Scientist: The target is a peptidyl-prolyl cis-trans isomerase from the PACMAD clade of grasses, and the binder is a 65-residue miniprotein.

The target sequence is: MALSGRRRSVPLCLWLALAAATLTLTQAHEDTEAELNKITNKVFLDIQIDGKPVGRILIGLNGKAAPRTTGEKGIGKHGERLHYKGTFFTRVVTGFIIQGGDVVNNNGSGCDSIYGDKFADEDFKLHHKLGVVSMVNEVNILPDGQRKAVKDTNGSQFFITVADTPKTRGLDGQHVVFGRVISGMDVVHKIEALGNFNMAETGQKGRVLIANSGELPMSDELK

The starting binder is: MTRRERVEAAFAELLAAYEAGKITARQLRKALFARFTDPADAEILAELFNENRGAFRKGDLMKPD

The predicted pose of the binder on its target:
């Protein structure tokens, strides 16, 4: 019995193998994405504006997506997370970001980590959308006059996005996302509501103080 | 003057104004790129900004913008 008339047939075992491989790749992709989005640590920032408490920002860190940025070399080291106490949010761009965490100069001009070095862009796996926490970088000037992030210039400064726009998404591939606001976006928006300012540009006195910071146990309930 | 010398002269002038606190880094960048629209001039201008990083306050060299 010749099988020549069945040219379009694929052996059942080959078809099952192809289906199994496709399912395995799909499941691995989904697990990887869920793992990258997992919150591994919770950090709080207690905010004062003009000396008055306005609330707490609770940040979940993505320790699987950015273990070095959230860990020993970055801003998420245990014990080291308290070093943001006494620093300002130094810059607001309404409809875009709030920026803080300058542990070197406390005015937005510090470009080094607390250890006096810059560290590498770990990865760009997480995307920028509303309420993410991402690393501030140095810039190069391009011939079209635009500014582009210099690779591997992570220090201590971070920013929190306050919108989800094409401008926000344009940060993908340039800045390492390492966390998200899990509660306290109302406090973030109170900071934004102060309007545009930049302490590094104007020399103005700081208004938005991180009065306290620290880490919370992962078992805390969030609402 | 050579192309580069012309661009360097304009850059040095506005950089001095920036260092004196008369203009911001944003104003300096915008004024220079508005003046030099020829691609060859703009290439030199970008090089001068990046070669002279030490003349800028560190906060003026930070992204996002």
């Amino acid at each position: 019995m010749a099988l020549s008339g069945r040219r379009r047939s694929v052996p059942l075992c080959l078809w099952l193998a192809l289906a199994a491989a496709t399912l395995t790749l799909t499941q691995a992709h989904e697990d990887t994405e869920a793992e990258l989005n997992k919150i591994t640590n919770k950090v709080f920032l207690d905010i004062q504006i003009d000396g008055k408490p306005v609330g707490r920002i609770l940040i979940g860190l993505n320790g699987k997506a950015a273990p070095r940025t959230t860990g020993e070399k970055g801003i998420g080291k245990h014990g080291e997370r308290l070093h943001y106490k006494g620093t300002f949010f130094t810059r607001v761009v309404t409809g875009f970001i709030i920026q803080g965490g300058d542990v070197v100069n406390n005015n937005g001009s510090g470009c080094d980590s607390i250890y006096g070095d810059k560290f590498a862009d770990e990865d760009f796996k997480l995307h920028h959308k509303l309420g993410v926490v991402s690393m501030v970088n140095e810039v190069n000037i391009l011939p079209d006059g635009q500014r582009k992030a210099v690779k591997d210039t992570n220090g201590s400064q971070f920013f929190i996005t306050v919108a989800d726009t094409p401008k926000t998404r344009g940060l993908d591939g340039q800045h390492v996302v390492f966390g998200r606001v899990i509660s306290g976006m109302d406090v973030v928006h109170k900071i934004e509501a102060l309007g545009n300012f930049n302490m590094a540009e104007t020399g103005q006195k700081g208004r938005v103080l991180i009065a306290n910071s620290g880490e919370l146990p992962m078992s805390d309930e969030l609402k | 003057m050579t192309r580069r010398e012309r661009v360097e002269a304009a850059f040095a002038e506005l950089l001095a104004a920036y260092e004196a606190g008369k203009i911001t880094a944003r104003q300096l960048r915008k004024a220079l790129f508005a003046r030099f629209t020829d691609p060859a001039d703009a290439e030199i201008l970008a090089e001068l900004f990046n070669e002279n990083r030490g003349a800028f306050r560190k906060g003026d060299l930070m992204k996002p913008d």

What is the site like?

Colleague: It is mostly strands and loops. The binder's second and third helices cover the target's Ile141 to Pro143, while its tail runs past Asn137, Phe96, Arg91 and Arg147. All structures and binding outcomes here are computed, not measured.

Scientist: Is R53A/D60E predicted to bind more or less avidly than the starting parent sequence?

Colleague: Far less avidly. Binder Arg53, on helix 3, forms a salt bridge with target Glu138 and hydrogen bonds to Val139 and Asn140, which alanine's methyl cannot supply. Asp60 only grazes the target, so losing arginine is the likelier cause, though no reliable pose emerges.

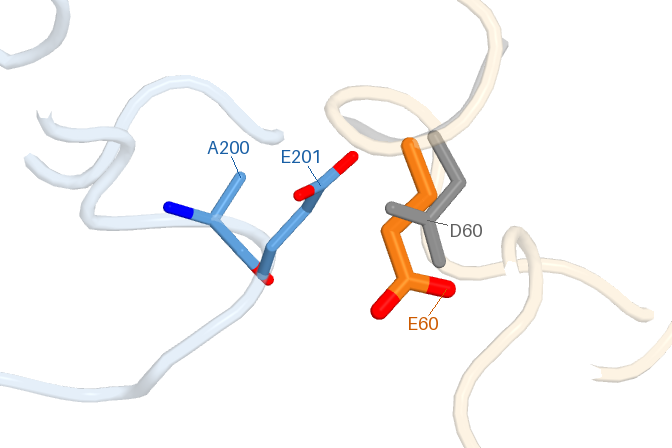
D60E near target Ala200 and Glu201, with the old side chain gray, the new one orange and target residues blue. Throughout, dashed lines are the polar contacts of just the one model drawn; the description keeps to bonds found in a majority of the models.

Scientist: Does F33M/F49W/L61F favour predicted binding or disfavour it?

Colleague: It strongly disfavours it. The binder's Phe33 and Phe49 both rest against target Ile141, and Leu61 pairs its backbone with Val139. The replacements stay hydrophobic but change shape, perhaps spoiling that fit; their placement is uncertain.

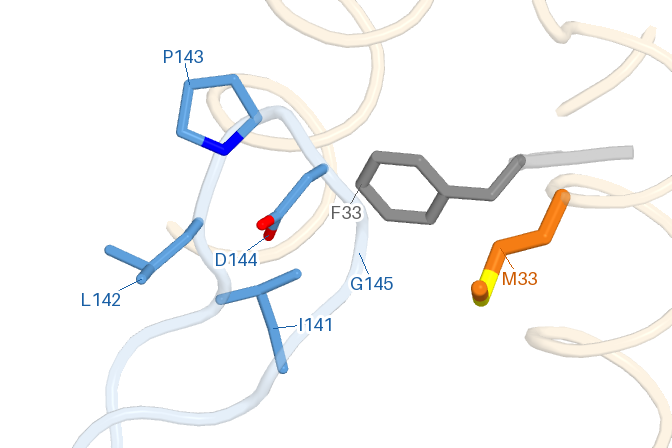
F33M beside target residues Ile141 to Gly145.

Scientist: Is E43F/K58W worth pursuing, going by the predictions?

Colleague: No, it binds worse. Binder Glu43 lies against target Pro143, and Lys58 against Ser109 and Cys111. Bulky rings may fit poorly where flexible, charged chains sit, but the model cannot dock this variant convincingly.

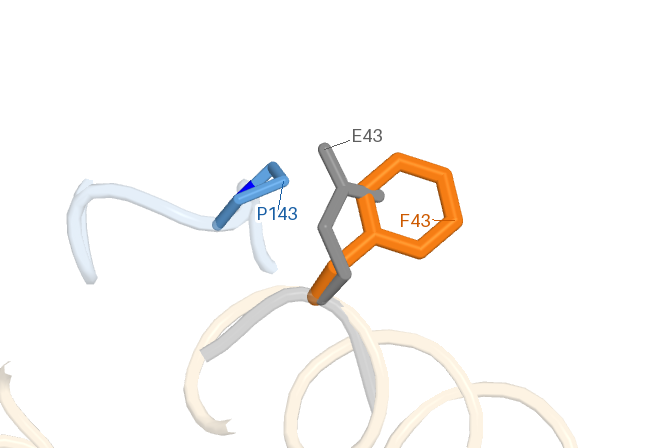
E43F near target Pro143, overlaid on the parent's pose.

Scientist: Is N50T/L61A a predicted gain or loss?

Colleague: Seemingly a large loss, with no settled pose. Binder Asn50 hydrogen-bonds to the backbone of target Ile141, which shorter threonine may not reach. Alanine could keep Leu61's backbone bond to Val139, but offers less hydrophobic surface.

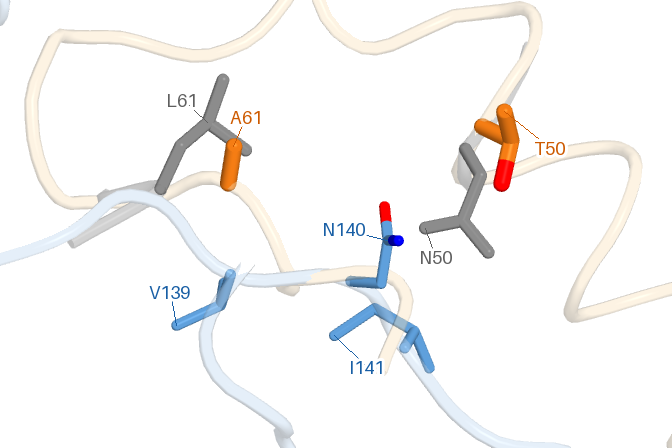
N50T/L61A by target Val139, Asn140 and Ile141, overlaid on the parent's pose.

Scientist: Should R53L/R57K/M62L bind more or less avidly?

Colleague: Less avidly, by prediction. Leucine cannot make binder Arg53's salt bridge, and it is branched where Met62 lies flexibly against target Cys111 and Val136 to Glu138. Arg57 hardly reaches the target. The new contacts are unresolved, so the cause stays open.

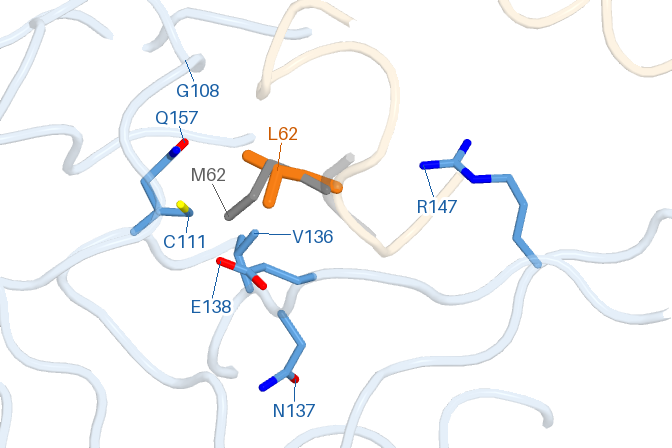
M62L among target Cys111, Val136, Asn137 and Glu138.

Scientist: Is F33Y/L61I/P64D expected to favour binding?

Colleague: It disfavours it heavily, leaving no dependable pose. Binder Pro64 nestles against target Phe96, Ile97 and Phe159, a greasy patch that should suit aspartate badly. The added hydroxyl at 33 and altered branching at 61 could also contribute.

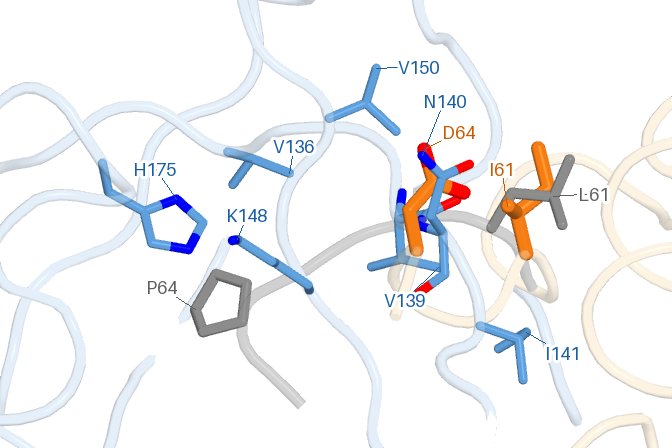
P64D and L61I with target Val139, Ile141 and His175, overlaid on the parent's pose.

Scientist: Do the predictions make K22R/K58P/K63D worth pursuing?

Colleague: Yes, it binds far better and becomes the parent sequence. The pose shifts. Binder residue 63 leaves target Asn137 and the neighbourhood of Arg147 and Lys148, and as aspartate forms a salt bridge with Arg91. Pro58 keeps lysine's contacts with Ser109 and Cys111 and adds a backbone hydrogen bond to Gln99. Binder Arg53 now also meets target Val150, and Arg57 meets Ser109 and Ala200. Residue 22 makes no lasting contact either way. Reversing a charge near basic residues plausibly helps, but no replacement is isolated.

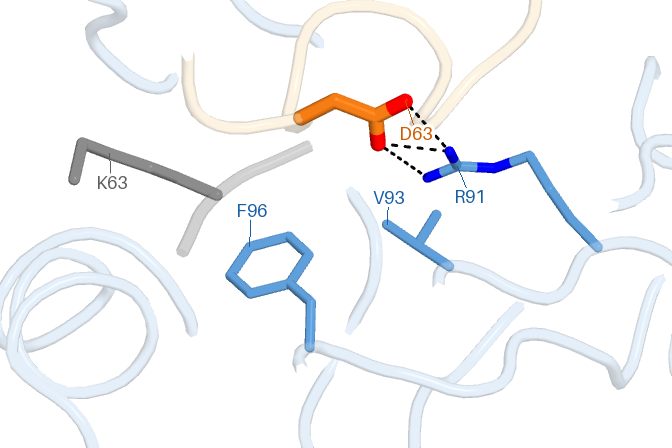
K63D with target Arg91, Val93 and Phe96, the old binder overlaid on the new pose.

Scientist: Is E43D/D63L a gain or a loss in the model?

Colleague: Seemingly a heavy loss, and the pose is undetermined. Leucine at binder position 63 cannot pair with target Arg91, which fits that bridge mattering. Shortening Glu43 may also cost contact with target Pro143.

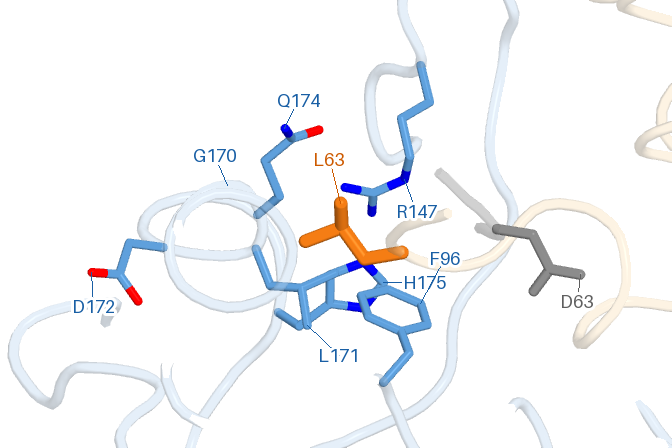
D63L near target Phe96, Arg147 and His175, overlaid on the parent's pose.

Scientist: How avidly is A25L/E43P predicted to bind?

Colleague: Much less avidly than the parent. Binder Ala25 has no regular contact, while Glu43 leans on target Pro143. Proline lacks a backbone amide hydrogen and may distort helix 3, though there is no trustworthy pose to show it.

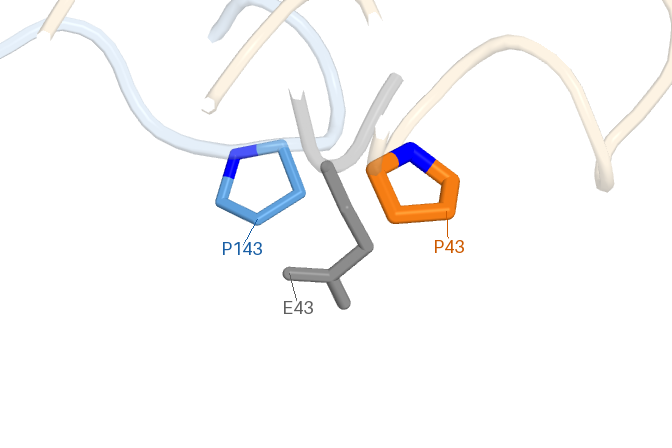
E43P beside target Pro143.

Scientist: Does the model find A25W/F49W favourable?

Colleague: No, strongly unfavourable, with no clear docking. Tryptophan may be too big for binder Phe49's place against target Ile141. Both variants carrying it score as large losses, but neither separates it from other changes, here a bulky ring on helix 2.

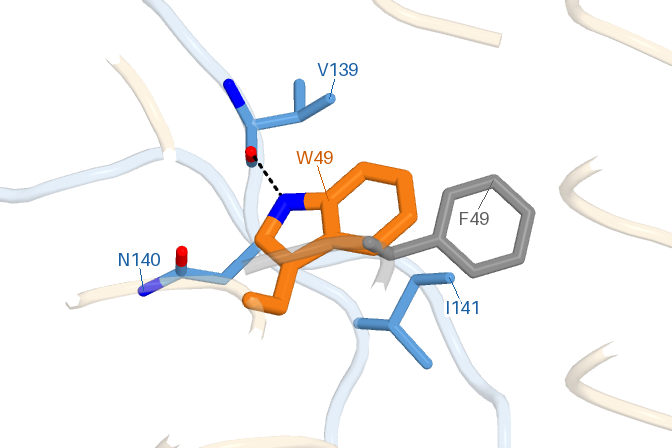
F49W by target Val139, Asn140 and Ile141.

Scientist: Is E19R/P58R worth pursuing?

Colleague: Not for binding; the prediction is about unchanged, so the parent stays. Binder Arg58 keeps the backbone bond to target Gln99, trades Ser109 and Gly110 for Val136, Asn137 and Gln157, and gains a salt bridge with Glu138. Residue 19 stays off the interface. Proline therefore seems dispensable, and extra contacts need not add affinity.

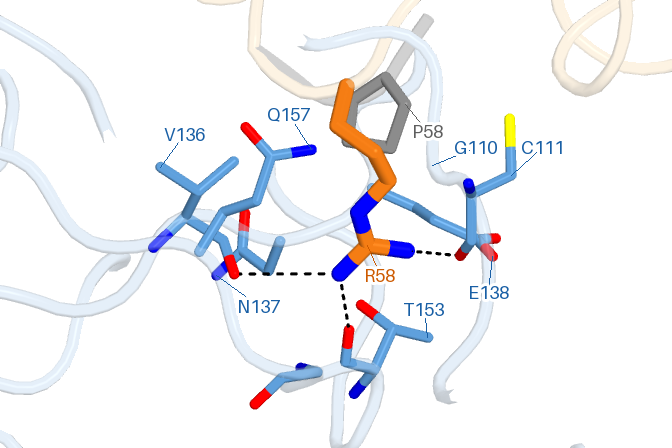
P58R among target Cys111, Val136, Glu138 and Gln157.

Scientist: Is A46D/R53I a computed gain or loss?

Colleague: Seemingly a large loss. Binder Ile53 touches target Val139, Asn140 and Val150, but the salt bridge to Glu138 is gone. Asp46 keeps alanine's contacts with Leu142 and Pro143, putting a charge against nonpolar side chains. Either could be costly.

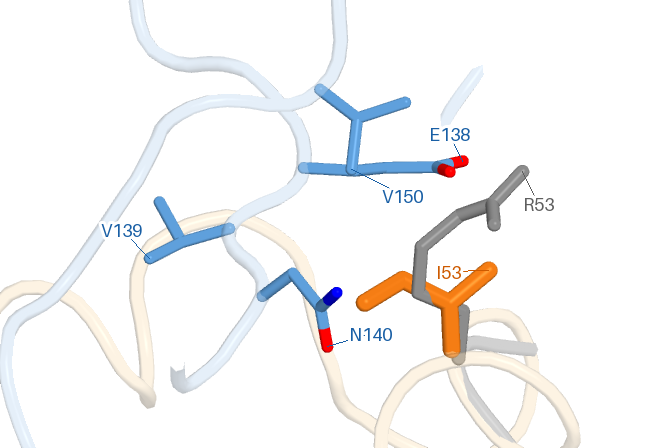
R53I with target Glu138, Val139, Asn140 and Val150.

Scientist: Is T24S/A42R expected to bind more or less avidly?

Colleague: More avidly, and it becomes the parent sequence. Binder Thr24 rests on target Glu201 and Ala42 on Pro143, whereas serine and arginine only brush them. The contacts do not explain this gain.

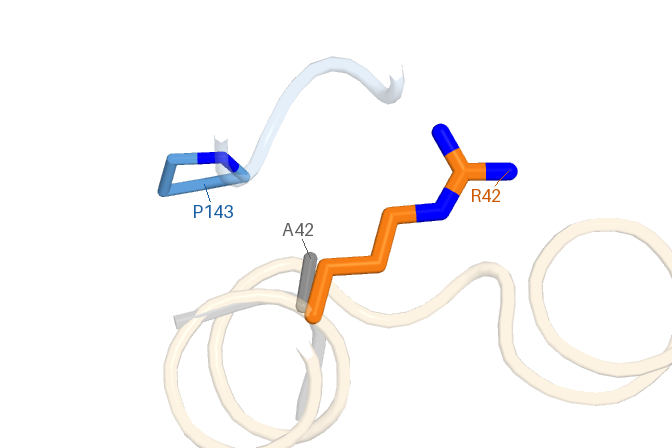
A42R near target Pro143.

Scientist: Does G21H/L61I/P64Y favour predicted binding?

Colleague: It sharply disfavours it, and no firm pose results. Binder Leu61 now sits on target Val139 and Ile141, and Pro64 on Phe96 and Lys167. Isoleucine and tyrosine may fit those surfaces poorly, while histidine could strain the loop at Gly21, which only skims target Glu201.

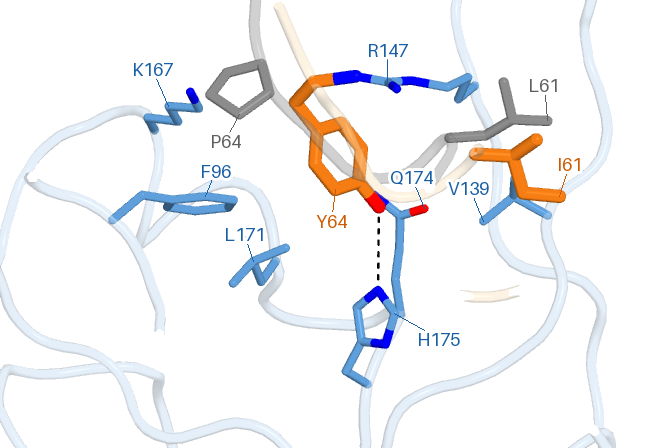
P64Y and L61I with target Phe96, Val139 and Lys167.

Scientist: Is A20N/G59D worth pursuing, as modelled?

Colleague: No, it binds far worse and cannot be placed reliably. Binder Gly59 hydrogen-bonds through its backbone to target Arg91. Aspartate might seem a natural partner, but that spot may need glycine's small size or flexibility. Ala20 makes no stable contact, so is the weaker suspect.

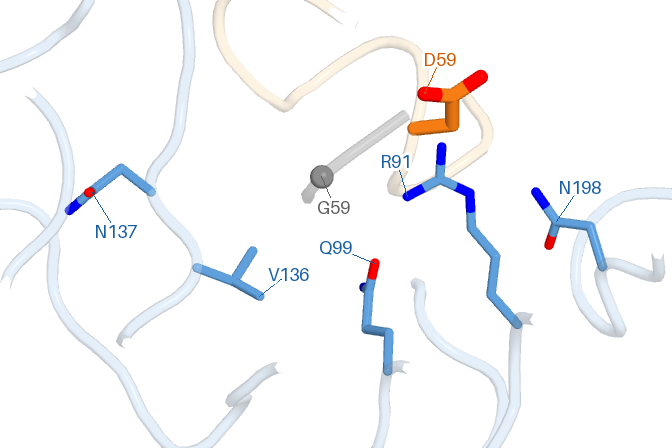
G59D near target Arg91, Gln99 and Asn198.

Scientist: Would you call L61F/M62K/D63N a predicted gain or loss?

Colleague: Seemingly a major loss, with a shifted pose. Binder Met62 lies against target Phe96, Phe159 and His175; lysine leaves them for Val136 and a salt bridge with Glu138. Asn63 gives up Arg91 to bond with Asn137 and His175, and Phe61 pairs its backbone with Val139. The tail resembles its starting arrangement, and the new polar bonds apparently do not compensate.

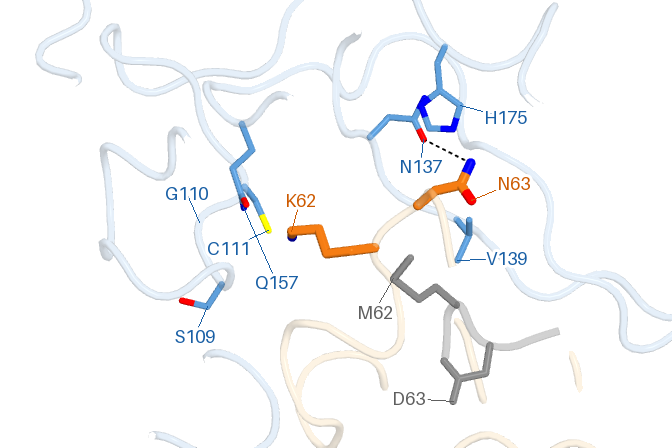
M62K and D63N near target Asn137, Val139 and His175, the old binder overlaid on the new pose.

Scientist: Is A9R/R26K/M62Y modelled as binding more or less avidly?

Colleague: Far less avidly, without a credible pose. Neither binder Ala9 nor Arg26 holds a contact in the parent, so suspicion falls on position 62. Rigid, hydroxyl-bearing tyrosine may not fit where methionine adapts to target Phe96 and Phe159.

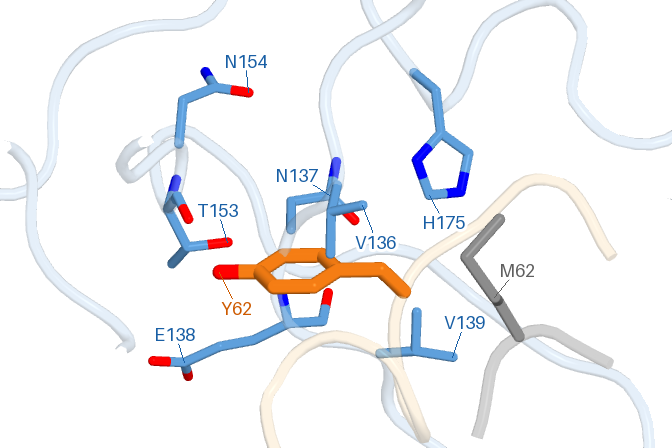
M62Y near target Val136, Asn137 and His175, overlaid on the parent's pose.

Scientist: Does R29M/L61F favour or disfavour binding in the model?

Colleague: It disfavours it greatly. Binder Met29 still touches target Ile141, and Phe61 still covers Val139 and Ile141, but the pose moves and the backbone pairing with Val139 returns. Binder Arg26 gains a salt bridge with target Glu201, while Arg53 loses Val150 and Arg57 loses Ser109 and Ala200. Those same contacts vanish with L61F/M62K/D63N, hinting that the larger ring displaces the tail.

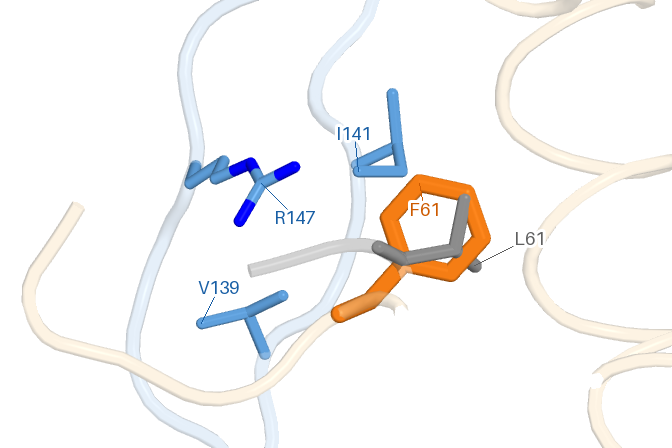
L61F with target Val139, Ile141 and Arg147, the old binder overlaid on the new pose.

Scientist: Which design comes out best overall?

Colleague: The one carrying K22R/T24S/A42R/K58P/K63D, predicted to bind far better than the start, with a confidently modelled interface.

Its sequence is: MTRRERVEAAFAELLAAYEAGRISARQLRKALFARFTDPADREILAELFNENRGAFRPGDLMDPD

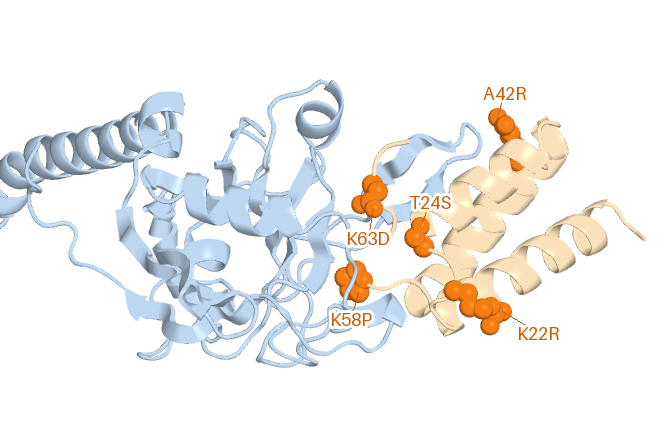
The final complex, with the target pale blue, the binder pale orange and side chains that differ from the start as orange spheres.

Scientist: So what does this target want from a binder?

Colleague: The predictions favor nonpolar cover for the target's Val139 and Ile141 to Pro143, from binder Phe33, Ala46, Phe49 and Leu61, with Asn50 bonding to target Asn140 and Arg53 pairing with Glu138. In the tail, they favor Gly59, Asp60 and Asp63 engaging target Arg91, flexible Met62 against Phe96 and Phe159, and compact Pro64 on Phe96. Binder position 58 accepts proline or arginine, both bonding through the backbone to target Gln99.

They argue against removing the charge at binder position 53 or 63, enlarging 49, 59 or 61, and putting charges on the nonpolar contacts at 46, 62 or 64. Because every trial combines replacements, these preferences for individual positions remain inferences.